# Fitting an antibody to a y4mF family transcriptional regulator

How does an antibody grip a surface where oily and charged side chains sit side by side? It has to cover aromatic rings and aliphatic groups while leaving nearby lysines, arginines and aspartates with either water or a polar partner. That is the problem posed by this site on a y4mF family transcriptional regulator from Bacillaceae.

Target sequence: MNNDGRKHELVNQAIEDFGGLLQDYRRKYFLTLEDMASLVGCSASYIHRIEHGKRNPEIDFRIKVLTMGMNWSTERVYLFLEEVIYREQKRKAE

Starting antibody Fv: VH: QVQLQQPGAELVKPGASVKMSCKASGYTFTDYWMTWVKQRPGQGLEWIGDILPGINIINYNEKFKSKATLTVDTSSSTAYMQLRSLTSEDSAVYYCARPGITDYYYGSIFEYWGQGTSVTVSS VL: DIVLTQSPVSLAVSLGQRATISCRASESLNPPGISLVYWYQQKPGQAPKLLIYRASNLLSGIPARFSGSGSRTDFTLTIHPVEADDVATYYCQQFSNDVRTFGGGTKLEIK

Folding the sequences together gives this model.
Amino acid sequence: MNNDGRKHELVNQAIEDFGGLLQDYRRKYFLTLEDMASLVGCSASYIHRIEHGKRNPEIDFRIKVLTMGMNWSTERVYLFLEEVIYREQKRKAE
Amino acid sequence: QVQLQQPGAELVKPGASVKMSCKASGYTFTDYWMTWVKQRPGQGLEWIGDILPGINIINYNEKFKSKATLTVDTSSSTAYMQLRSLTSEDSAVYYCARPGITDYYYGSIFEYWGQGTSVTVSS
Amino acid sequence: DIVLTQSPVSLAVSLGQRATISCRASESLNPPGISLVYWYQQKPGQAPKLLIYRASNLLSGIPARFSGSGSRTDFTLTIHPVEADDVATYYCQQFSNDVRTFGGGTKLEIK
């Protein structure tokens, strides 16, 4: 898979499996639930619930996590938002 | 117990390619990133790239994008790195490493390293 | 890319004394609230071993005589008291924008 496909996979994961994306990041960077919660400005319990599918955060909170917690670039956030909008438009056309 | 098994040495000719393995055991291979690091004799550490085996996401150091290719075989729990167009500058020890947290509420922080593969590029 | 500059390049310390190793980043590290700085120990012929994660957190099983501190651009690894087993090269490492960089290393010897 080329580099472009890998960028789309991260964006797709942020929409389809946000909890998994978050957990994979924490493991990579040695971040506890408390570390991530501190970065994002929420409780460690809330991070835990997101990762286990007990919370499905809205797009604005996902952006907060992606930027403050996971240090996503502005470019990657734009790709995420573009994909969110595309999927919503496709859903309405059905 | 977690182990990352690498071959000890590779002797290769200039201009050729080498593909080295990092066989993982003792954990769920697809759950953790794998990191590759280069160290030339008597020199410091250089990051090559990271790969997440579950969904094959790869982050390369820009310096190594044209030199290295990271892949995985999830059925054998093995990560691979291929180096191409070898020169003497590629003679080094290459490590794989697995960072991560093993228990996410009260987790212990661990990092596991392979023993390294010594690549020697000579005519 | 963020450059990490370690000082000194080498250090000789008497047993029982304090060793202080500096790591300076060329720009402030993101995210500002938590520093993604890591300290490694490497002995000859061995893979690196993680000592400190996120600037100041001691890894499980690492002796308490190792400690880390710092923020933004200036980070320090302290070893007190220094023991014979501490003879090694020490590296700092950071993440920024999905890019890892390492400092050049500091060799610790016993005086």

All structures and binding outcomes here are computed predictions, with none measured. HC and LC mark the antibody's heavy and light chains, and numbering runs sequentially along each chain. Each candidate is compared with the parent sequence, the best design so far.

At the start, target F30 lies among HC P99, I109 and E111 and LC Y38, L50 and Y53. Salt bridges join HC D50 to target K28, LC R54 to target D35, and LC D98 to target R76.

## 1. HC position 101

In CDR-H3, HC I101 rests against target L31 and T32. Verdict on I to N at position 101?

Result: Strongly detrimental to predicted binding. The candidate has no reliable bound arrangement. Asparagine is similar in size but polar, so it probably makes a poor neighbour for the target's leucine. The parent sequence stays.

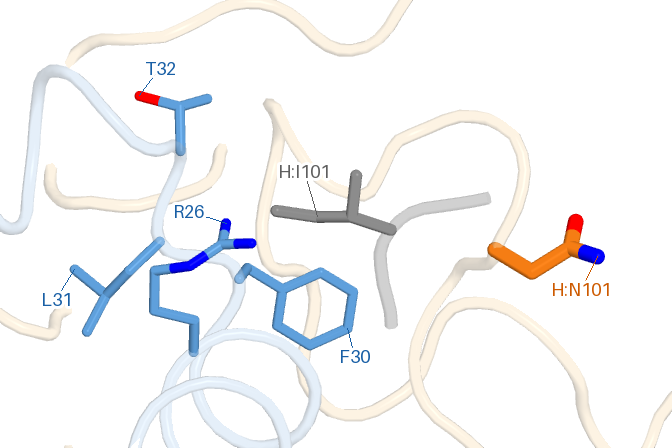
HC I to N at position 101, overlaid on the parent's pose near target F30, L31 and T32, with the old side chain gray, the new one orange and the target's residues blue. The close-ups each come from a single predicted structure, whose polar contacts are dashed; some don't hold up in repeat predictions, and the text doesn't count them.

## 2. HC positions 57 and 99

HC I57 in CDR-H2 touches target L10, while HC P99 in CDR-H3 meets target K28 and F30. What's the verdict on I to L at position 57 with P to G at position 99?

Result: Unfavourable, with much weaker predicted binding. The antibody cannot be placed with confidence, and both edits are dropped. Glycine may loosen the loop and leucine may fit differently, but their effects cannot be separated.

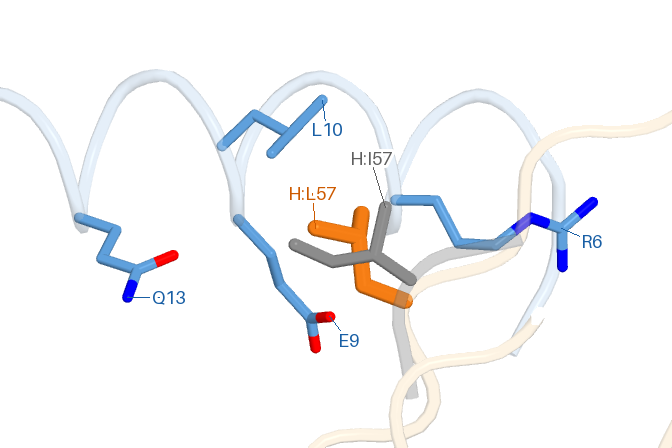
HC I to L at position 57, overlaid on the parent's pose near target R6, E9, L10 and Q13.

## 3. HC position 111

HC E111 in CDR-H3 lies against target F30. Does E to G at position 111 give tighter, looser or the same binding?

Result: Looser, as predicted by the model, which finds no dependable complex. Glutamate's methylene groups can cover part of a ring, and glycine probably gives up that cover while adding flexibility. Glutamate stays.

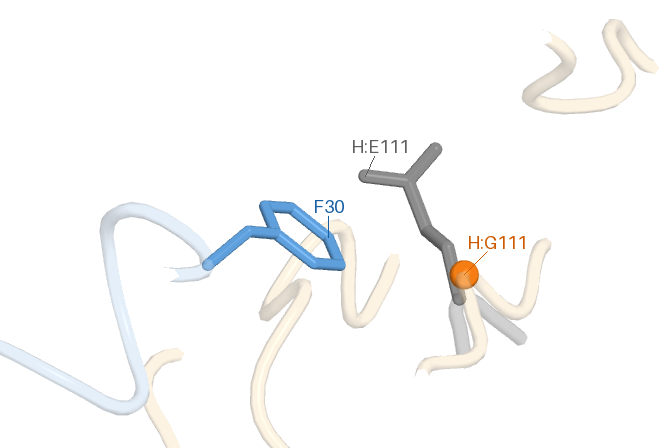
HC E to G at position 111, overlaid on the parent's pose beside target F30.

## 4. HC position 101

The parent sequence still has HC I101 against target L31 and T32. Verdict on I to M at position 101?

Result: Neutral in the prediction. Methionine keeps both contacts and reaches target R27 and F30, while HC D103 gains a salt bridge to target R27. Set beside asparagine, this suggests that hydrophobic character matters more here than exact shape. Isoleucine is retained.

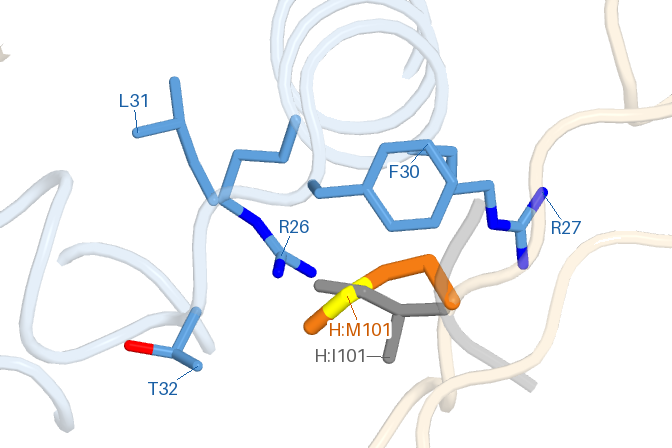
HC I to M at position 101, with target R27, F30, L31 and T32.

## 5. HC position 59 and LC position 36

HC N59 in CDR-H2 only grazes target K28, and LC L36 in CDR-L1 just brushes target Y25. What's the verdict on HC N to G at position 59 with LC L to Y at position 36?

Result: Favourable: predicted binding improves, and both edits carry forward. LC Y36 settles against target Y29, while HC G59 hardly reaches target N3 and R6. LC D98 gains a backbone hydrogen bond with target Y29, though packing is lost between HC P99 and target K28 and between LC R54 and target D35. The new ring contact is a plausible cause, but this pair alone cannot establish that.

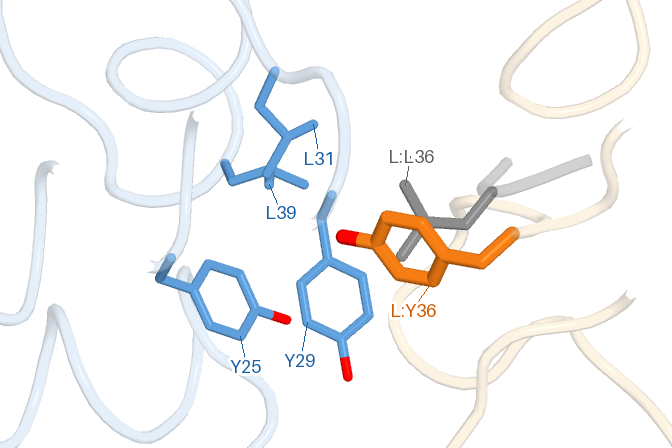
LC L to Y at position 36, with target Y25, Y29, L31 and L39.

## 6. HC positions 59 and 99

HC G59 skims target N3 and R6, and HC P99 presses on target F30. With G to N at position 59 and P to G at position 99, is binding tighter, looser or the same?

Result: Far looser in the model, with no trustworthy placement. Neither edit is kept. Both candidates with glycine at HC 99 fare badly, suggesting that proline's rigidity matters, although each carries another edit.

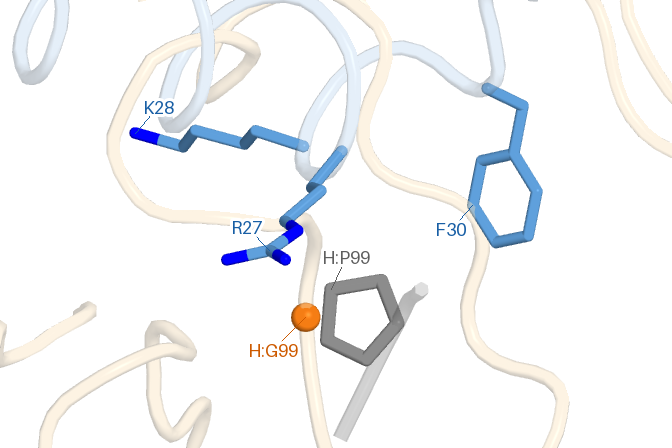
HC P to G at position 99, overlaid on the parent's pose near target R27, K28 and F30.

## 7. LC position 38

LC Y38 in CDR-L1 touches target F30 and hydrogen bonds to the backbone of target Y29. Verdict on Y to F at position 38?

Result: Detrimental to computed binding. The ring still meets target F30, but the hydrogen bond disappears. LC D98 also loses its salt bridge to target K28 and its backbone hydrogen bond with target Y29, while LC R100 comes near the like charge of target K28. The hydroxyl seems to help organise this polar network, and tyrosine stays.

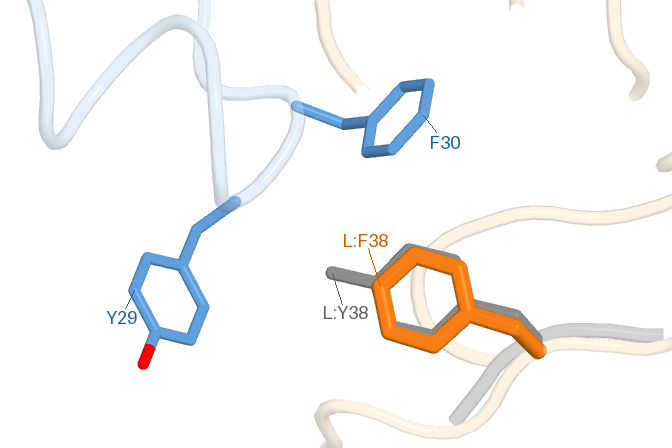
LC Y to F at position 38, with target Y29 and F30.

## 8. LC position 95

In CDR-L3, LC F95 sits against target K28 and Y29. What's the verdict on F to L at position 95?

Result: Favourable, with stronger binding expected. Leucine keeps both contacts, and LC Y36 now also reaches target L31. The smaller side chain may let the surfaces settle together more comfortably. Leucine joins the parent sequence.

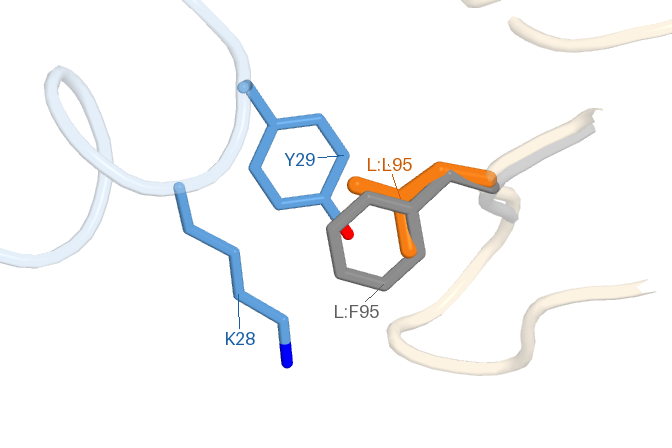
LC F to L at position 95, with target K28 and Y29.

## 9. LC position 36

LC Y36 now spans target Y29 and L31. Give a verdict on Y to F at position 36: tighter, looser or the same?

Result: About the same predicted binding. Phenylalanine touches the same residues, so the hydroxyl appears dispensable here, unlike the one at LC 38. The parent sequence keeps tyrosine.

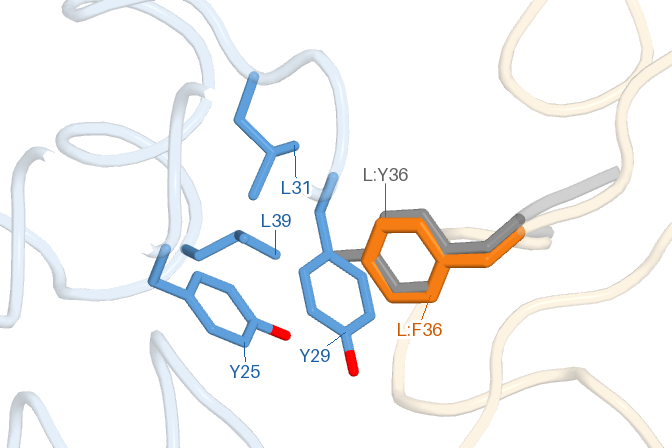
LC Y to F at position 36, with target Y25, Y29, L31 and L39.

## 10. HC position 103

HC D103 in CDR-H3 hydrogen bonds to target Q23, forms a salt bridge with target R27 and touches target H52, but lies near the like charge of target E51. Verdict on D to E at position 103?

Result: Neutral, by prediction. The longer glutamate holds no consistent contact with the target. Lost attraction may be offset by relief from repulsion, or these contacts may simply contribute little. Aspartate remains.

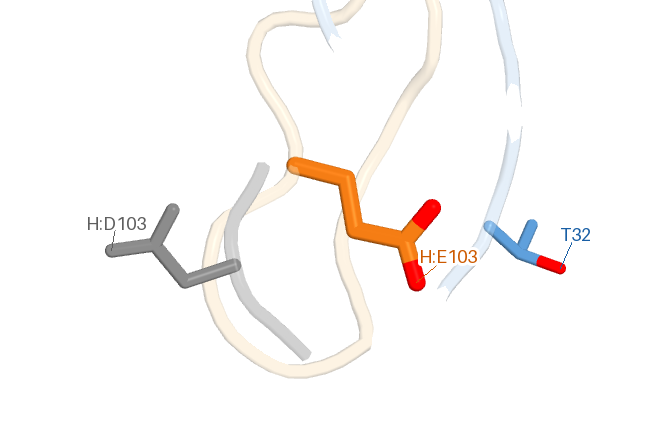
HC D to E at position 103 near target T32, with the parent overlaid on the candidate's pose.

## 11. HC positions 57 and 100

HC I57 lies along target R6, E9 and L10, while HC G100 in CDR-H3 makes only glancing contact with target R27 and F30. What's the verdict on I to K at position 57 with G to R at position 100?

Result: Unfavourable, with far weaker modelled binding and no convincing bound structure. Both edits put long, positive side chains near target arginines, so repulsion or crowding at either position could be responsible. Both are discarded.

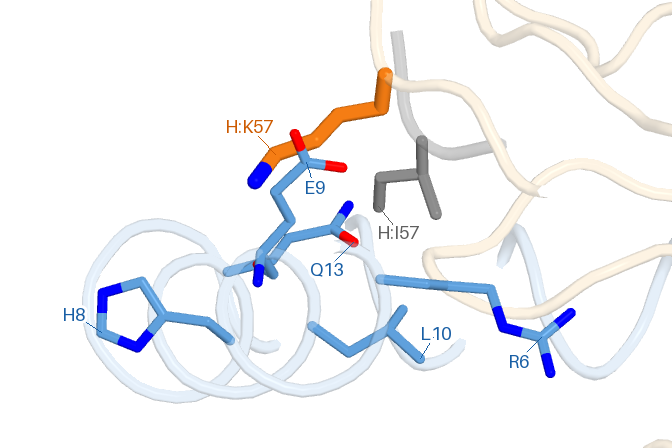
HC I to K at position 57, overlaid on the parent's pose near target R6, E9, L10 and Q13.

## 12. HC position 110 and LC position 95

HC F110 in CDR-H3 scarcely reaches target F30, and LC L95 contacts target K28 and Y29. Does HC F to Y at position 110 with LC L to F at position 95 leave binding tighter, looser or the same?

Result: Looser in the prediction, so neither is adopted. Both positions keep their neighbours, but LC P31 loses target N71, LC Y36 loses target L31, and LC D98 loses its backbone hydrogen bond with target Y29. This fits the earlier preference for leucine at LC 95, leaving the effect of HC Y110 unknown.

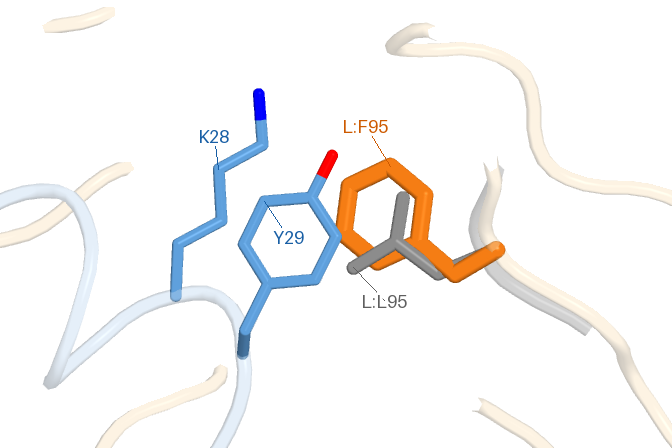
LC L to F at position 95, with target K28 and Y29.

## 13. LC position 36

The ring of LC Y36 rests on target Y29 and L31. Verdict on Y to L at position 36?

Result: Highly detrimental to predicted binding. Leucine touches target Y29 but no longer target L31. Since phenylalanine performs like tyrosine, a broad aromatic ring that reaches both seems to be what counts. Tyrosine stays.

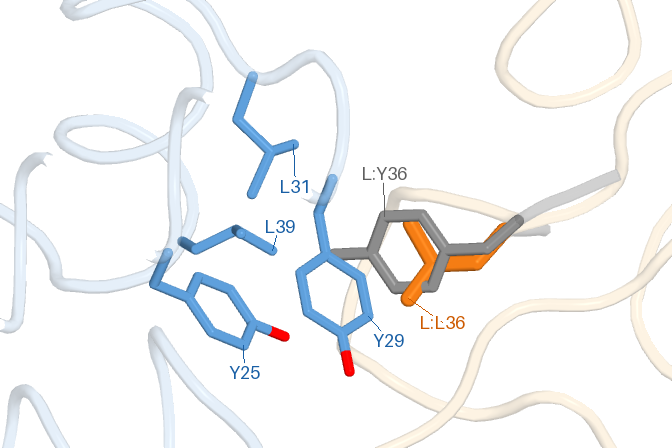
LC Y to L at position 36, with target Y25, Y29, L31 and L39.

## 14. HC position 33

In CDR-H1, HC W33 leans on target K28. What's the verdict on W to Y at position 33?

Result: Favourable: computed binding improves, and the edit is kept. Tyrosine meets the same lysine, so the contacts do not explain the gain. A smaller ring with a hydroxyl may better suit these charged surroundings.

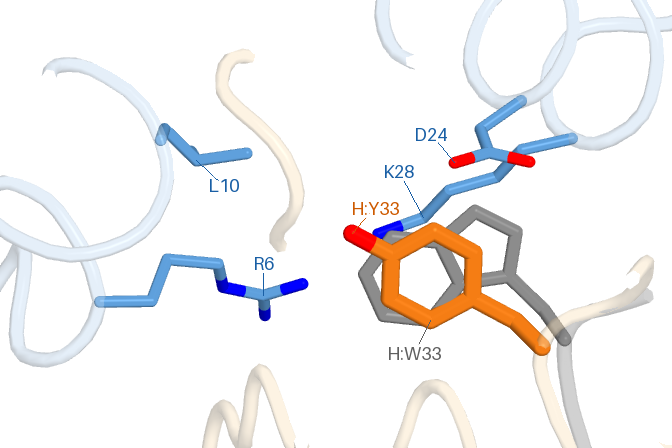
HC W to Y at position 33, with target R6, L10, D24 and K28.

## 15. LC positions 36 and 95

LC Y36 covers target Y29 and L31, and LC L95 meets target K28 and Y29. For Y to L at position 36 with L to F at position 95, is binding tighter, looser or the same?

Result: Much looser in the model. Each new side chain packs only against target Y29. LC I34 picks up target L31, but LC D98 loses its salt bridge to target K28 and its backbone hydrogen bond with target Y29. The ring and the leucine apparently cannot trade places, and the parent sequence stands.

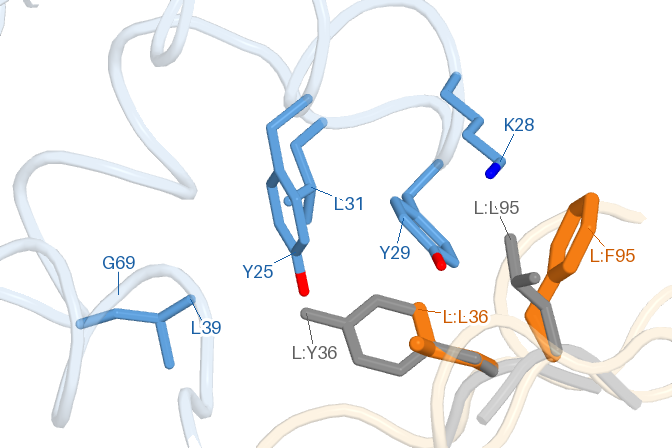
LC Y to L at position 36 and L to F at position 95, with target Y25, K28, Y29 and L31.

## 16. HC position 104 and LC position 31

HC Y104 in CDR-H3 lightly brushes target L33 and H48, while LC P31 in CDR-L1 touches target N71. Verdict on HC Y to F at position 104 with LC P to H at position 31?

Result: Neutral for expected binding. HC F104 lies against target H48 and H52, LC H31 adds a hydrogen bond to target N71, and HC I101 gains contact with target F30 and L31. The added contacts bring no clear benefit, perhaps because shedding water or losing proline's rigidity offsets them. Neither edit carries forward.

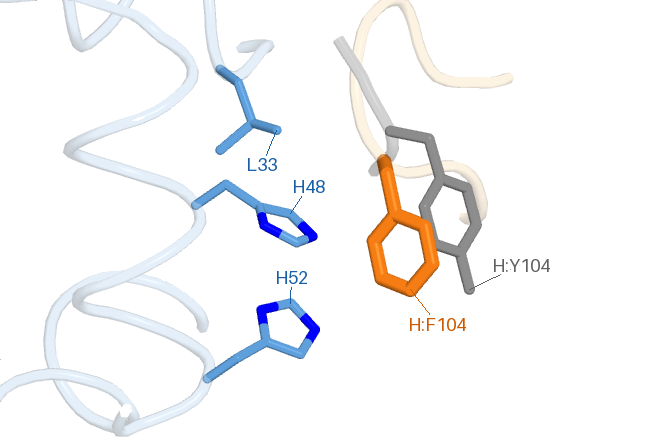
HC Y to F at position 104, with target L33, H48 and H52.

## 17. HC position 110 and LC position 99

HC F110 only grazes target F30, and LC V99 in CDR-L3 has no lasting target contact. What's the verdict on HC F to R at position 110 with LC V to I at position 99?

Result: Favourable, with stronger predicted binding, and both are kept. HC R110 still just grazes target F30 and LC I99 gains no stable contact, so the interface offers no explanation. Either edit might act through loop shape or chain pairing.

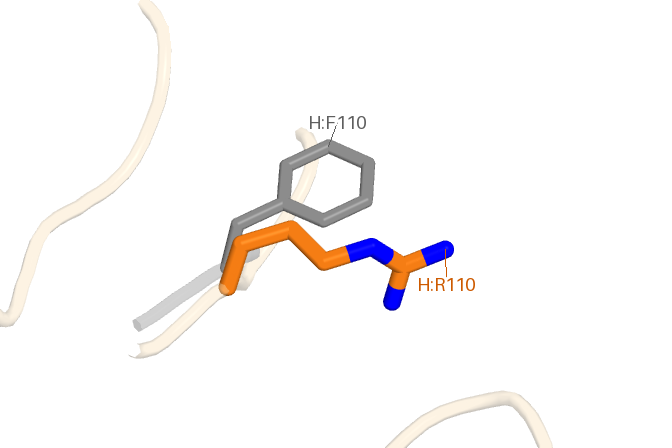
HC F to R at position 110, with no target residue near enough to be drawn.

## What does this target want from a binder?

Candidate 17 is the best overall, with far better predicted binding than the start and a confidently modelled interface. It carries HC Y33, G59 and R110 with LC Y36, L95 and I99.

Final sequence: VH: QVQLQQPGAELVKPGASVKMSCKASGYTFTDYYMTWVKQRPGQGLEWIGDILPGINIIGYNEKFKSKATLTVDTSSSTAYMQLRSLTSEDSAVYYCARPGITDYYYGSIREYWGQGTSVTVSS VL: DIVLTQSPVSLAVSLGQRATISCRASESLNPPGISYVYWYQQKPGQAPKLLIYRASNLLSGIPARFSGSGSRTDFTLTIHPVEADDVATYYCQQLSNDIRTFGGGTKLEIK

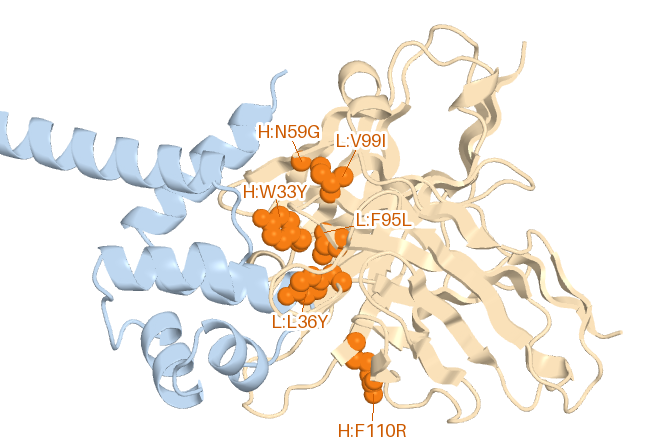
The whole final complex, with the target pale blue, the antibody pale orange and the side chains that differ from the start as orange spheres.

The predictions favour a close fit around target R27 to T32. On the LC, they prefer an aromatic ring at 36 spanning target Y29 and L31, a tyrosine at 38 whose hydroxyl reaches the target backbone, and leucine over phenylalanine at 95. On the HC, they prefer tyrosine over tryptophan at 33 against target K28, a hydrophobic side chain at 101, and glutamate over glycine at 111 beside target F30.

Complementary charges surround this core in the model: HC D31 and D103 pair with target R27, HC D50 and LC D98 with target R6 and K28, and LC R54 with target D35. HC G59, HC R110 and LC I99 accompany gains, but their individual worth is unresolved.

The predictions argue against asparagine at HC 101, or removing the ring at LC 36 or the hydroxyl at LC 38. Less certainly, because the edits come in pairs, they disfavour glycine at HC 99 and positive side chains at HC 57 and 100. They favour preserving the core's packing and hydrogen bonds over simply adding contacts.